# Helix by helix: mutations in a minibinder against glutathione S-transferase AN1595

The target is glutathione S-transferase AN1595 from Emericella nidulans, and the sequence used may be one domain of it.

Target sequence: MNTLNAPRNPTRHPAMTADTLVDAPALPHQNGSTEEKLKERGSFGKLYTYKRSPRALGIQAVAKSIGLELEQVELQPANGVPDFYWNLNPLGKTPTFVGADGLVLTECMAIALHVTNEDSTTTLLGSSSLDFVQIIRWISFTNTDVVTRMASWVRPLIGYTPYSKEEVLKAQQQTTQAIGVFEDSLRDRKYLVGDRLTLADIMCVSLVSFGFAQIFDKEWREAFPYFSGWYMMVMHLPIMKAVVEEVPFVEEGLPNAPPTEPFRAP

Starting minibinder: MDDDDDDDDDDDDDDFIDFFYDIFLKLYGGNSSKKMLKELIKELEKYLKDDDLDDDERRLLEFFIGILRKRLREIR

In silico complex, binder last:
Amino acid sequence: MNTLNAPRNPTRHPAMTADTLVDAPALPHQNGSTEEKLKERGSFGKLYTYKRSPRALGIQAVAKSIGLELEQVELQPANGVPDFYWNLNPLGKTPTFVGADGLVLTECMAIALHVTNEDSTTTLLGSSSLDFVQIIRWISFTNTDVVTRMASWVRPLIGYTPYSKEEVLKAQQQTTQAIGVFEDSLRDRKYLVGDRLTLADIMCVSLVSFGFAQIFDKEWREAFPYFSGWYMMVMHLPIMKAVVEEVPFVEEGLPNAPPTEPFRAP
Amino acid sequence: MDDDDDDDDDDDDDDFIDFFYDIFLKLYGGNSSKKMLKELIKELEKYLKDDDLDDDERRLLEFFIGILRKRLREIR
Repeated sequence: MNTLNAPRNPTRHPAMTADTLVDAPALPHQNGSTEEKLKERGSFGKLYTYKRSPRALGIQAVAKSIGLELEQVELQPANGVPDFYWNLNPLGKTPTFVGADGLVLTECMAIALHVTNEDSTTTLLGSSSLDFVQIIRWISFTNTDVVTRMASWVRPLIGYTPYSKEEVLKAQQQTTQAIGVFEDSLRDRKYLVGDRLTLADIMCVSLVSFGFAQIFDKEWREAFPYFSGWYMMVMHLPIMKAVVEEVPFVEEGLPNAPPTEPFRAP
Repeated sequence: MDDDDDDDDDDDDDDFIDFFYDIFLKLYGGNSSKKMLKELIKELEKYLKDDDLDDDERRLLEFFIGILRKRLREIR
């Protein structure tokens, strides 16, 4: 098929300014180069995010596992973003990647793929085109359907949205139903796709970790032994332990009760 | 570090978790006998006595022991 009819959009590279690029003119002298000095120049780019971001955690794990220098730049969207950031991410959200070559890339799944592709020997993208399709399907399902439902469960309980016991019960039921997709698939599989660790496992445990920090407590986990077991197994693999100080695994989750500090419009 | 000519220390933790998770899948979801489940629980409890475990490793083992014990109570 001829792809020349695909639309082209060249406007997504406004961040090609000198302020966003790694400076290369100070290359070391040829006679004095050491591995330590070369490592200091090898930056792949910047990742705008905040500490313990579920959408950034898997990206950071992959980058570290392949020795890719990816600088985390702290950005707290809840406190407002600097004016320049709107040119990088029109929705003011994280994560956003800015490459040393000037590439600006939003969406955690796209950034994860970009980082993963820097390792030509990677096994994280599956062993076939169908594996790759399943990897994308899992990450997309998790980042949209699962994260959205978890947020609807948690936000009223911490005062970020109005509290209603019935709406929280509905969000809990919808979250539990979505996690059932994981539970059914993992009943007879160790990994989400194929017979080895892939980007699906890394990104999906990262995305659901906020649930294990807040609402997937001891009692809840008893109904989901395969999902919870898979989460604990993957989060304890060396690739994840390199970027996770303490694996989220709450004993008692947020109760379905009005928050101590109820919602107030700013 | 005469046993570690490579960076195999990270692989030791990976091998441990990988090994017990494979056994967990076989025993939790299969037609496992009470005897097999009890033996797996006993093996995991041996690892809990290790003073070198960090808090995360302890929680991991306690999690698996807990769900295996629940499974053991459900088998009649």

The complexes are computer models, and every effect on binding is a prediction scored from those models, not a laboratory measurement.

## Helix 3 beside Met232 and His236

Step 1 takes the starting design as the template and makes one mutation in the binder's helix 3, p.Leu60Lys. It is predicted to be strongly deleterious, so the template stays as it is. In the template, Leu60 rests against the target's Met232 and His236, a largely greasy spot on a target helix. The model cannot place Lys60 with any confidence, so there are no new contacts to read. A likely reason is that a charged side chain pays a price for being buried where leucine was comfortable.

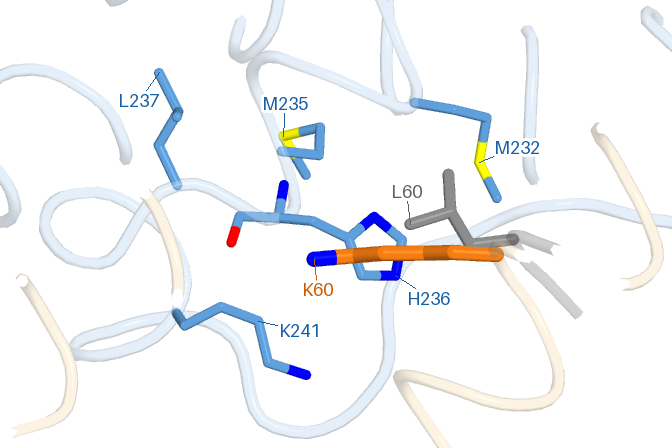
Close-up of p.Leu60Lys laid onto the earlier design's pose, with the old side chain in gray, the new one in orange and the target's Met232, Met235, His236, Leu237 and Lys241 in blue. Throughout, dashed lines are the polar contacts of just the one model drawn; the text counts only contacts that most of the models share.

## Helix 1 from Lys190 to Tyr226

Step 2 moves to the binder's helix 1 with p.Tyr21Lys. The predicted effect is strongly negative, and the template is unchanged. Tyr21 is a busy residue: it lies against the target's Lys190, Gly229, Trp230 and Met233, and its side chain hydrogen-bonds to the backbone of Trp230. Lys21 has no reliable modelled position. Lysine lacks the aromatic ring, and it brings a positive charge close to the target's own Lys190, which probably makes it a poor substitute.

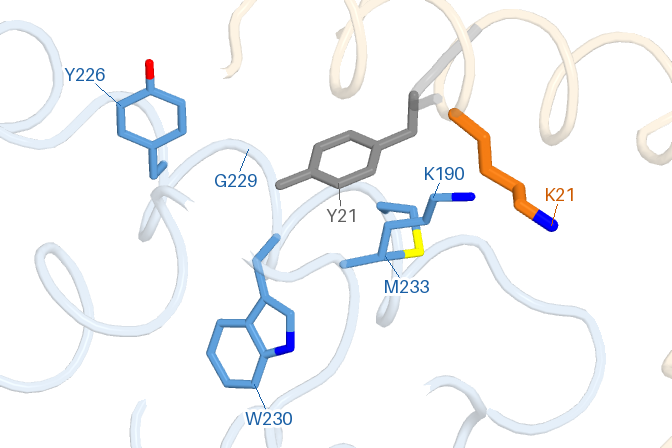
Close-up of p.Tyr21Lys with the target's Lys190, Tyr226, Gly229, Trp230 and Met233.

Step 3 is a pair, p.Asp10Glu + p.Phe24Lys. Together they give a poorer predicted binder, and the template is kept. Asp10 sits in the loop ahead of helix 1 and has no lasting contact with the target. Phe24, in helix 1, only grazes the target's Pro225. Neither new side chain is placed with confidence. Swapping a hydrophobic ring for a charge at position 24 could plausibly hurt, but the two mutations are made together, so the loss cannot be assigned to either one.

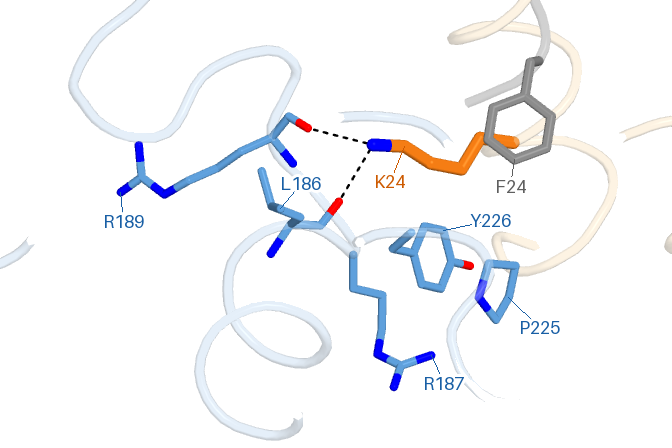
Close-up of p.Phe24Lys with the target's Leu186, Arg187, Arg189, Pro225 and Tyr226.

Step 4 changes the far end of helix 1 with p.Tyr28Ile. This mutation is predicted to be beneficial, and the design carrying it becomes the new template. Tyr28 lies against the target's Pro225 and Tyr226, while Ile28 touches only Tyr226. Elsewhere, the binder's Asp18 gains a hydrogen bond to the target's Tyr191, and Lys70 gains one to the backbone of Glu222. The smaller side chain still offers a hydrophobic face to Tyr226, and the added polar contacts may account for part of the gain.

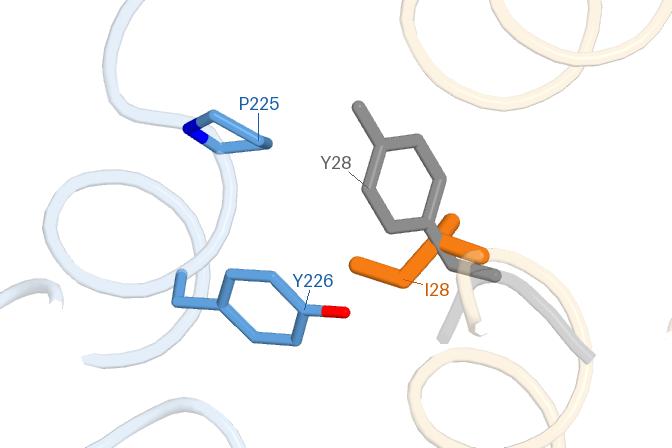
Close-up of p.Tyr28Ile with the target's Pro225 and Tyr226.

## Helix 3 near Glu246, and the outer positions of both helices

Step 5 reverses a charge in helix 3 with p.Arg59Glu. The result is a better predicted binder, and it becomes the template. This is a useful surprise, because Arg59 looks well employed: it forms a salt bridge with the target's Glu246 and a hydrogen bond to the backbone of Val247. Glu59 gives up both and turns to His236, which it touches and hydrogen-bonds. Around it, Phe24 now meets Gly229, Ile28 regains Pro225 and Asp56 rests against Lys241. On the other side of the ledger, Tyr21 loses its bond to the backbone of Trp230, Asp56 loses a backbone hydrogen bond to His236, and Ile67 leaves Pro225. Glutamate can pair well with a polar histidine, but the contacts alone do not show why this exchange should win.

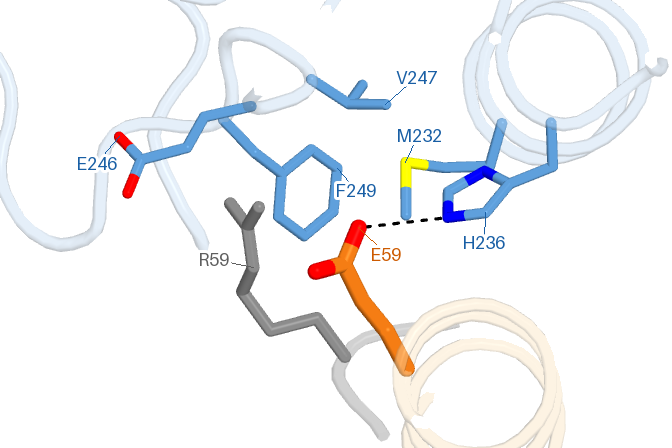
Close-up of p.Arg59Glu with the target's Met232, His236, Glu246, Val247 and Phe249.

Step 6 combines p.Leu25Arg + p.Lys70Ala, one mutation in each of these helices. The predicted effect is positive, and both are carried forward. Leu25 rests against the target's Lys190 and Tyr226. Arg25 keeps those neighbors and adds side-chain hydrogen bonds to the backbone of Leu186, Arg187 and Arg189. In helix 3, Lys70 has a salt bridge with the target's Glu222, whereas Ala70 merely touches that residue. Arginine's ability to form several hydrogen bonds at once probably helps, even with positively charged target residues nearby. Still, the pair is scored as a unit, so the share owed to Ala70 remains open.

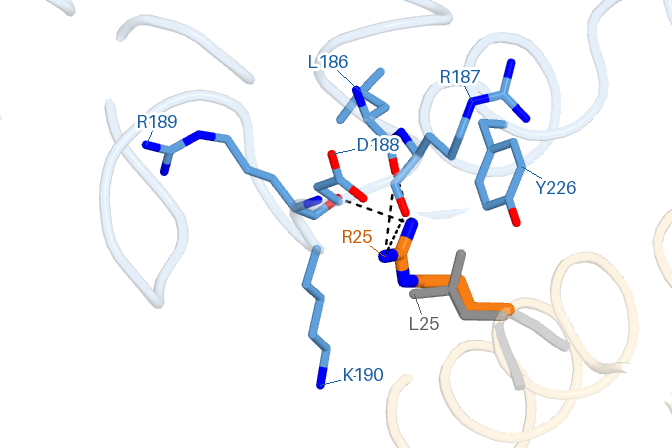
Close-up of p.Leu25Arg with the target's Leu186, Arg187, Asp188, Arg189, Lys190 and Tyr226.

## Helix 1 and helix 3 around Gly229

Step 7 tries p.Tyr21Ser + p.Ile28Met in helix 1. The pair is predicted to be strongly deleterious and is not kept. By now Tyr21 lies against the target's Lys190, Trp230 and Met233, with its side chain hydrogen-bonded to the backbone of Lys190. Ser21 retains only Met233. Met28 keeps the same neighbors as Ile28, Pro225 and Tyr226, and its own backbone bonds to Tyr226. The visible loss is therefore at position 21, where serine is too small to replace the ring. That fits the result of p.Tyr21Lys, although this step does not test Met28 by itself.

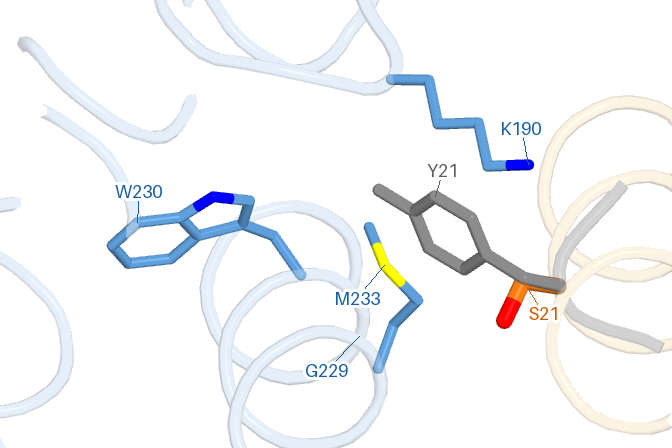
Close-up of p.Tyr21Ser with the target's Lys190, Gly229, Trp230 and Met233.

Step 8 joins p.Gly29Ala, at the end of helix 1, to p.Leu60Phe in helix 3. This is a much poorer predicted binder, and the template stands. Ala29 preserves the backbone hydrogen bond that Gly29 makes to the target's Tyr226. Phe60 still touches Met232 but loses His236. Nearby, Ile17 loses Leu237 and Tyr21 loses its bond to the backbone of Lys190. One inference is that the bulkier ring fits badly where leucine sat, but with Ala29 present the cause is not isolated here.

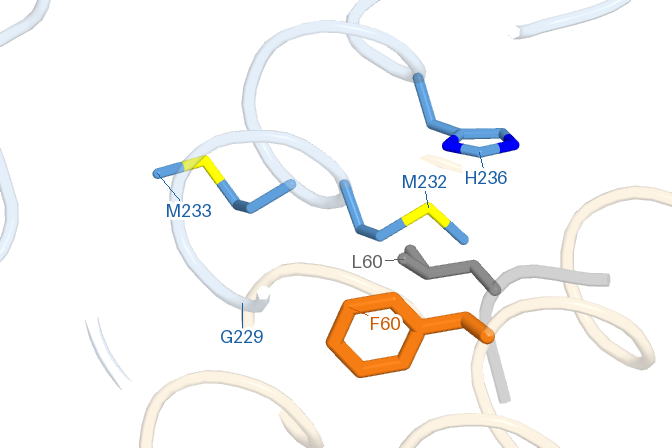
Close-up of p.Leu60Phe with the target's Gly229, Met232, Met233 and His236.

Step 9 pairs p.Phe24Met + p.Arg73Gln, in helix 1 and helix 3. The predicted effect is strongly negative, so neither is adopted. Phe24 sits against the target's Gly229, while Met24 makes only fleeting contact with Pro225 and Gly229. Arg73 holds a salt bridge with Glu222, and Gln73 has no lasting contact at all. Glutamine carries no charge, so it cannot replace that salt bridge. Each mutation gives something up, and the step cannot say which loss matters more.

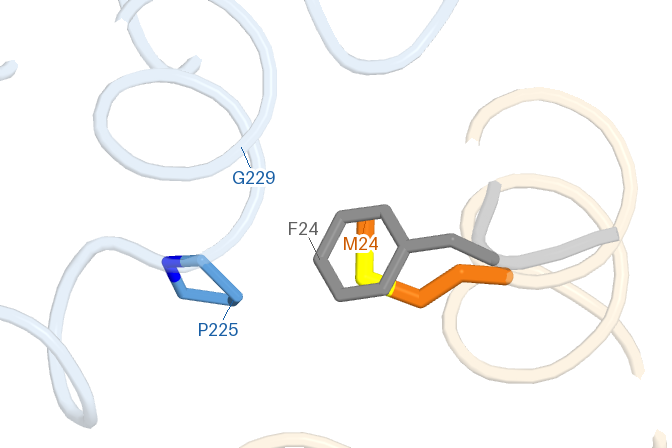
Close-up of p.Phe24Met with the target's Pro225 and Gly229.

## The leading loop and the Pro225 end of helix 3

Step 10 is p.Asp10Ala, in the loop before helix 1. It is predicted to be neutral, and the template is left alone. Neither Asp10 nor Ala10 has a lasting contact with the target, which agrees with the absence of any clear effect.

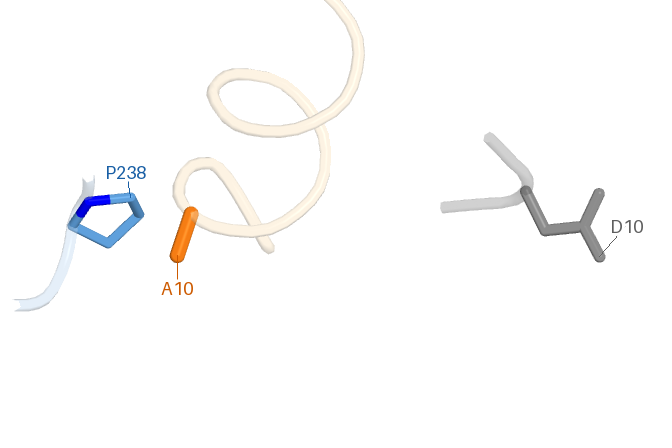
Close-up of p.Asp10Ala, with the old binder laid onto the new pose, and the target's Pro238.

Step 11 makes p.Asp14Phe + p.Ile67Met, the first in the same loop and the second in helix 3. Together they are predicted to be beneficial, and this design becomes the template. Asp14 brushes the target's Leu237 and Pro238, while Phe14 has no steady partner. Met67 touches the same target residues as Ile67: Arg221, Glu222 and Pro225. Phe63 meanwhile loses its contact with Arg221. Nothing in these contacts explains the improvement, and the credit cannot be divided between the two.

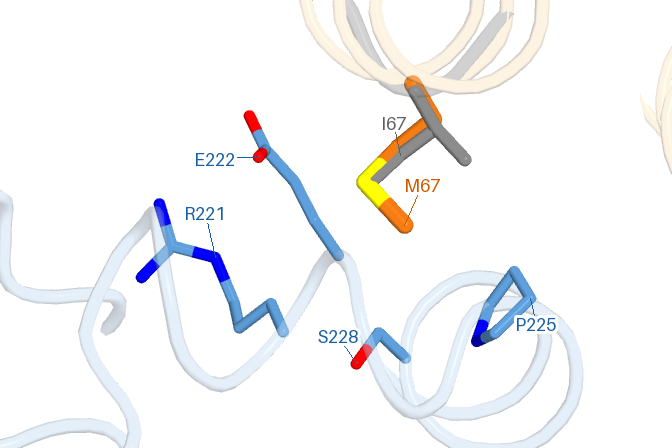
Close-up of p.Ile67Met with the target's Arg221, Glu222, Pro225 and Ser228.

## Leu60, Asp18 and Asp10 on the updated template

Step 12 tests p.Leu60Phe without a partner. The mutation is predicted to be strongly deleterious, and Leu60 stays. Phe60 reaches Met232 and Met233 but again loses His236. Other residues shift as well: Tyr21 loses its hydrogen bond to the backbone of Lys190, Ile17 loses Leu237 and Arg25 loses Tyr226, while Tyr21 and Phe63 gain Gly229 and Asp56 gains His236. Phenylalanine is hydrophobic too, so greasiness alone is not enough at this position. Its larger size is the likelier problem.

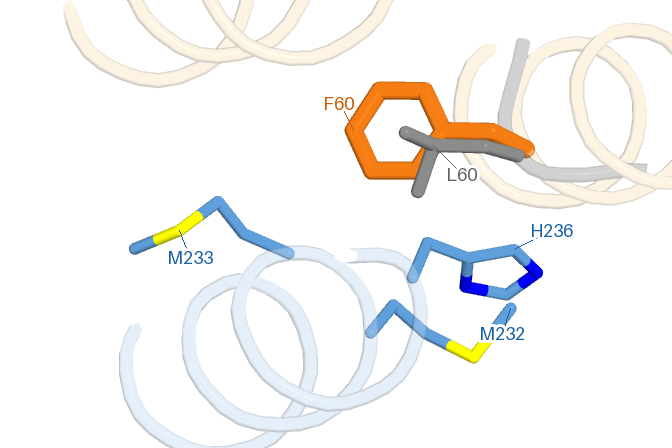
Close-up of p.Leu60Phe with the target's Met232, Met233 and His236.

Step 13 combines p.Asp18Glu, in helix 1, with p.Tyr47Met, in helix 2. The pair makes a poorer predicted binder, and the template is retained. Asp18 has a salt bridge with the target's Lys190. Glu18 keeps it and adds a hydrogen bond to Tyr191. Neither Tyr47 nor Met47 has a lasting contact with the target. On paper the interface looks no weaker, so the contacts leave this result unexplained.

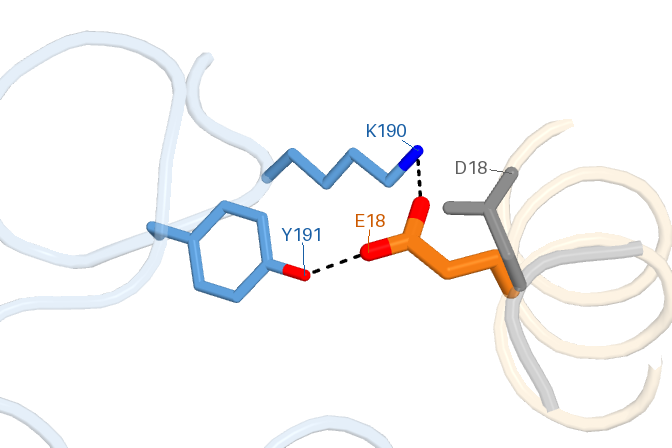
Close-up of p.Asp18Glu with the target's Lys190 and Tyr191.

Step 14 returns to helix 3 with p.Leu60Asp. The predicted effect is strongly negative, and the template does not change. Leu60 still rests against the target's Met232 and His236, whereas Asp60 cannot be placed reliably. As with lysine, the probable cost is a charge put into a mostly hydrophobic contact. Since both signs of charge fail here, polarity looks like the trouble rather than a particular charge.

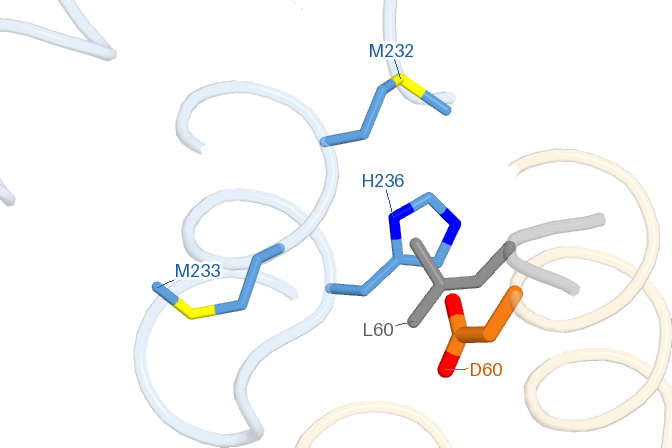
Close-up of p.Leu60Asp laid onto the earlier design's pose, with the target's Met232, Met233 and His236.

Step 15 repeats p.Asp10Ala, now on a template that contains Phe14 and Met67. It is again predicted to make no real difference, so Asp10 remains. Neither version has a lasting contact with the target, just as on the earlier template.

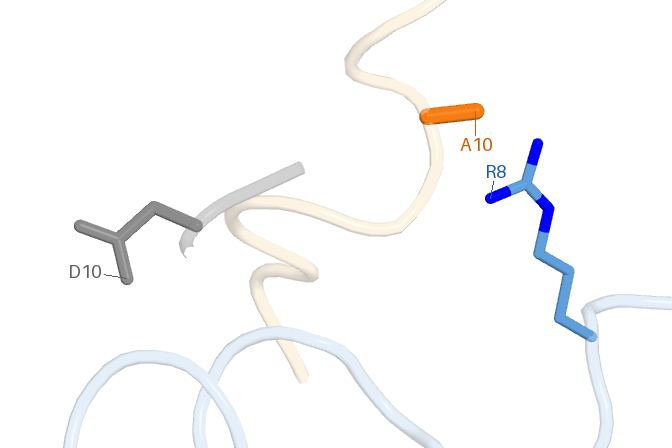
Close-up of p.Asp10Ala, with the old binder laid onto the new pose, and the target's Arg8.

## The assembled design

The best predicted design is the template from step 11. It carries p.Asp14Phe + p.Leu25Arg + p.Tyr28Ile + p.Arg59Glu + p.Ile67Met + p.Lys70Ala, and it is predicted to bind far better than the starting design.

Final minibinder: MDDDDDDDDDDDDFDFIDFFYDIFRKLIGGNSSKKMLKELIKELEKYLKDDDLDDDERELLEFFIGMLRARLREIR

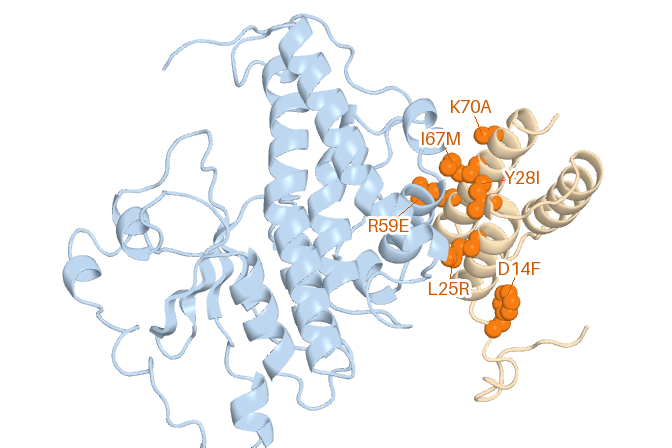
The whole final complex, with the target in pale blue, the binder in pale orange and the side chains that differ from the start as orange spheres.

## What this target wants from a binder

The predictions favor a hydrophobic core flanked by well-placed polar contacts. Leu60 is the clearest case: facing the target's Met232 and His236, it should stay leucine, since lysine, aspartate and phenylalanine are all strongly disfavored. Position 21 favors tyrosine, which combines a ring with a hydrogen-bonding group beside Lys190, Trp230 and Met233. Lysine fails there alone, and serine fails as part of a pair.

Position 28 favors isoleucine over tyrosine against Tyr226, while methionine there is untested on its own. Position 59 favors glutamate, which meets His236. Arginine at position 25, reaching the backbone of Leu186, Arg187 and Arg189, looks promising, though it is tested only together with Ala70. Phe14 and Met67 likewise earn their place only as a pair.

Keeping Phe24 near Gly229, Arg73 paired with Glu222 and Asp18 paired with Lys190 is the cautious choice, because the changes there are predicted to hurt, but always alongside another mutation. Position 10 tolerates alanine and offers little to gain from that change.

Above all, avoid placing a charge or extra bulk at position 60, or giving up the tyrosine at position 21. And do not judge a mutation by its contacts alone: Glu59 is favored despite losing a salt bridge, and the pair containing Glu18 is disfavored despite keeping one.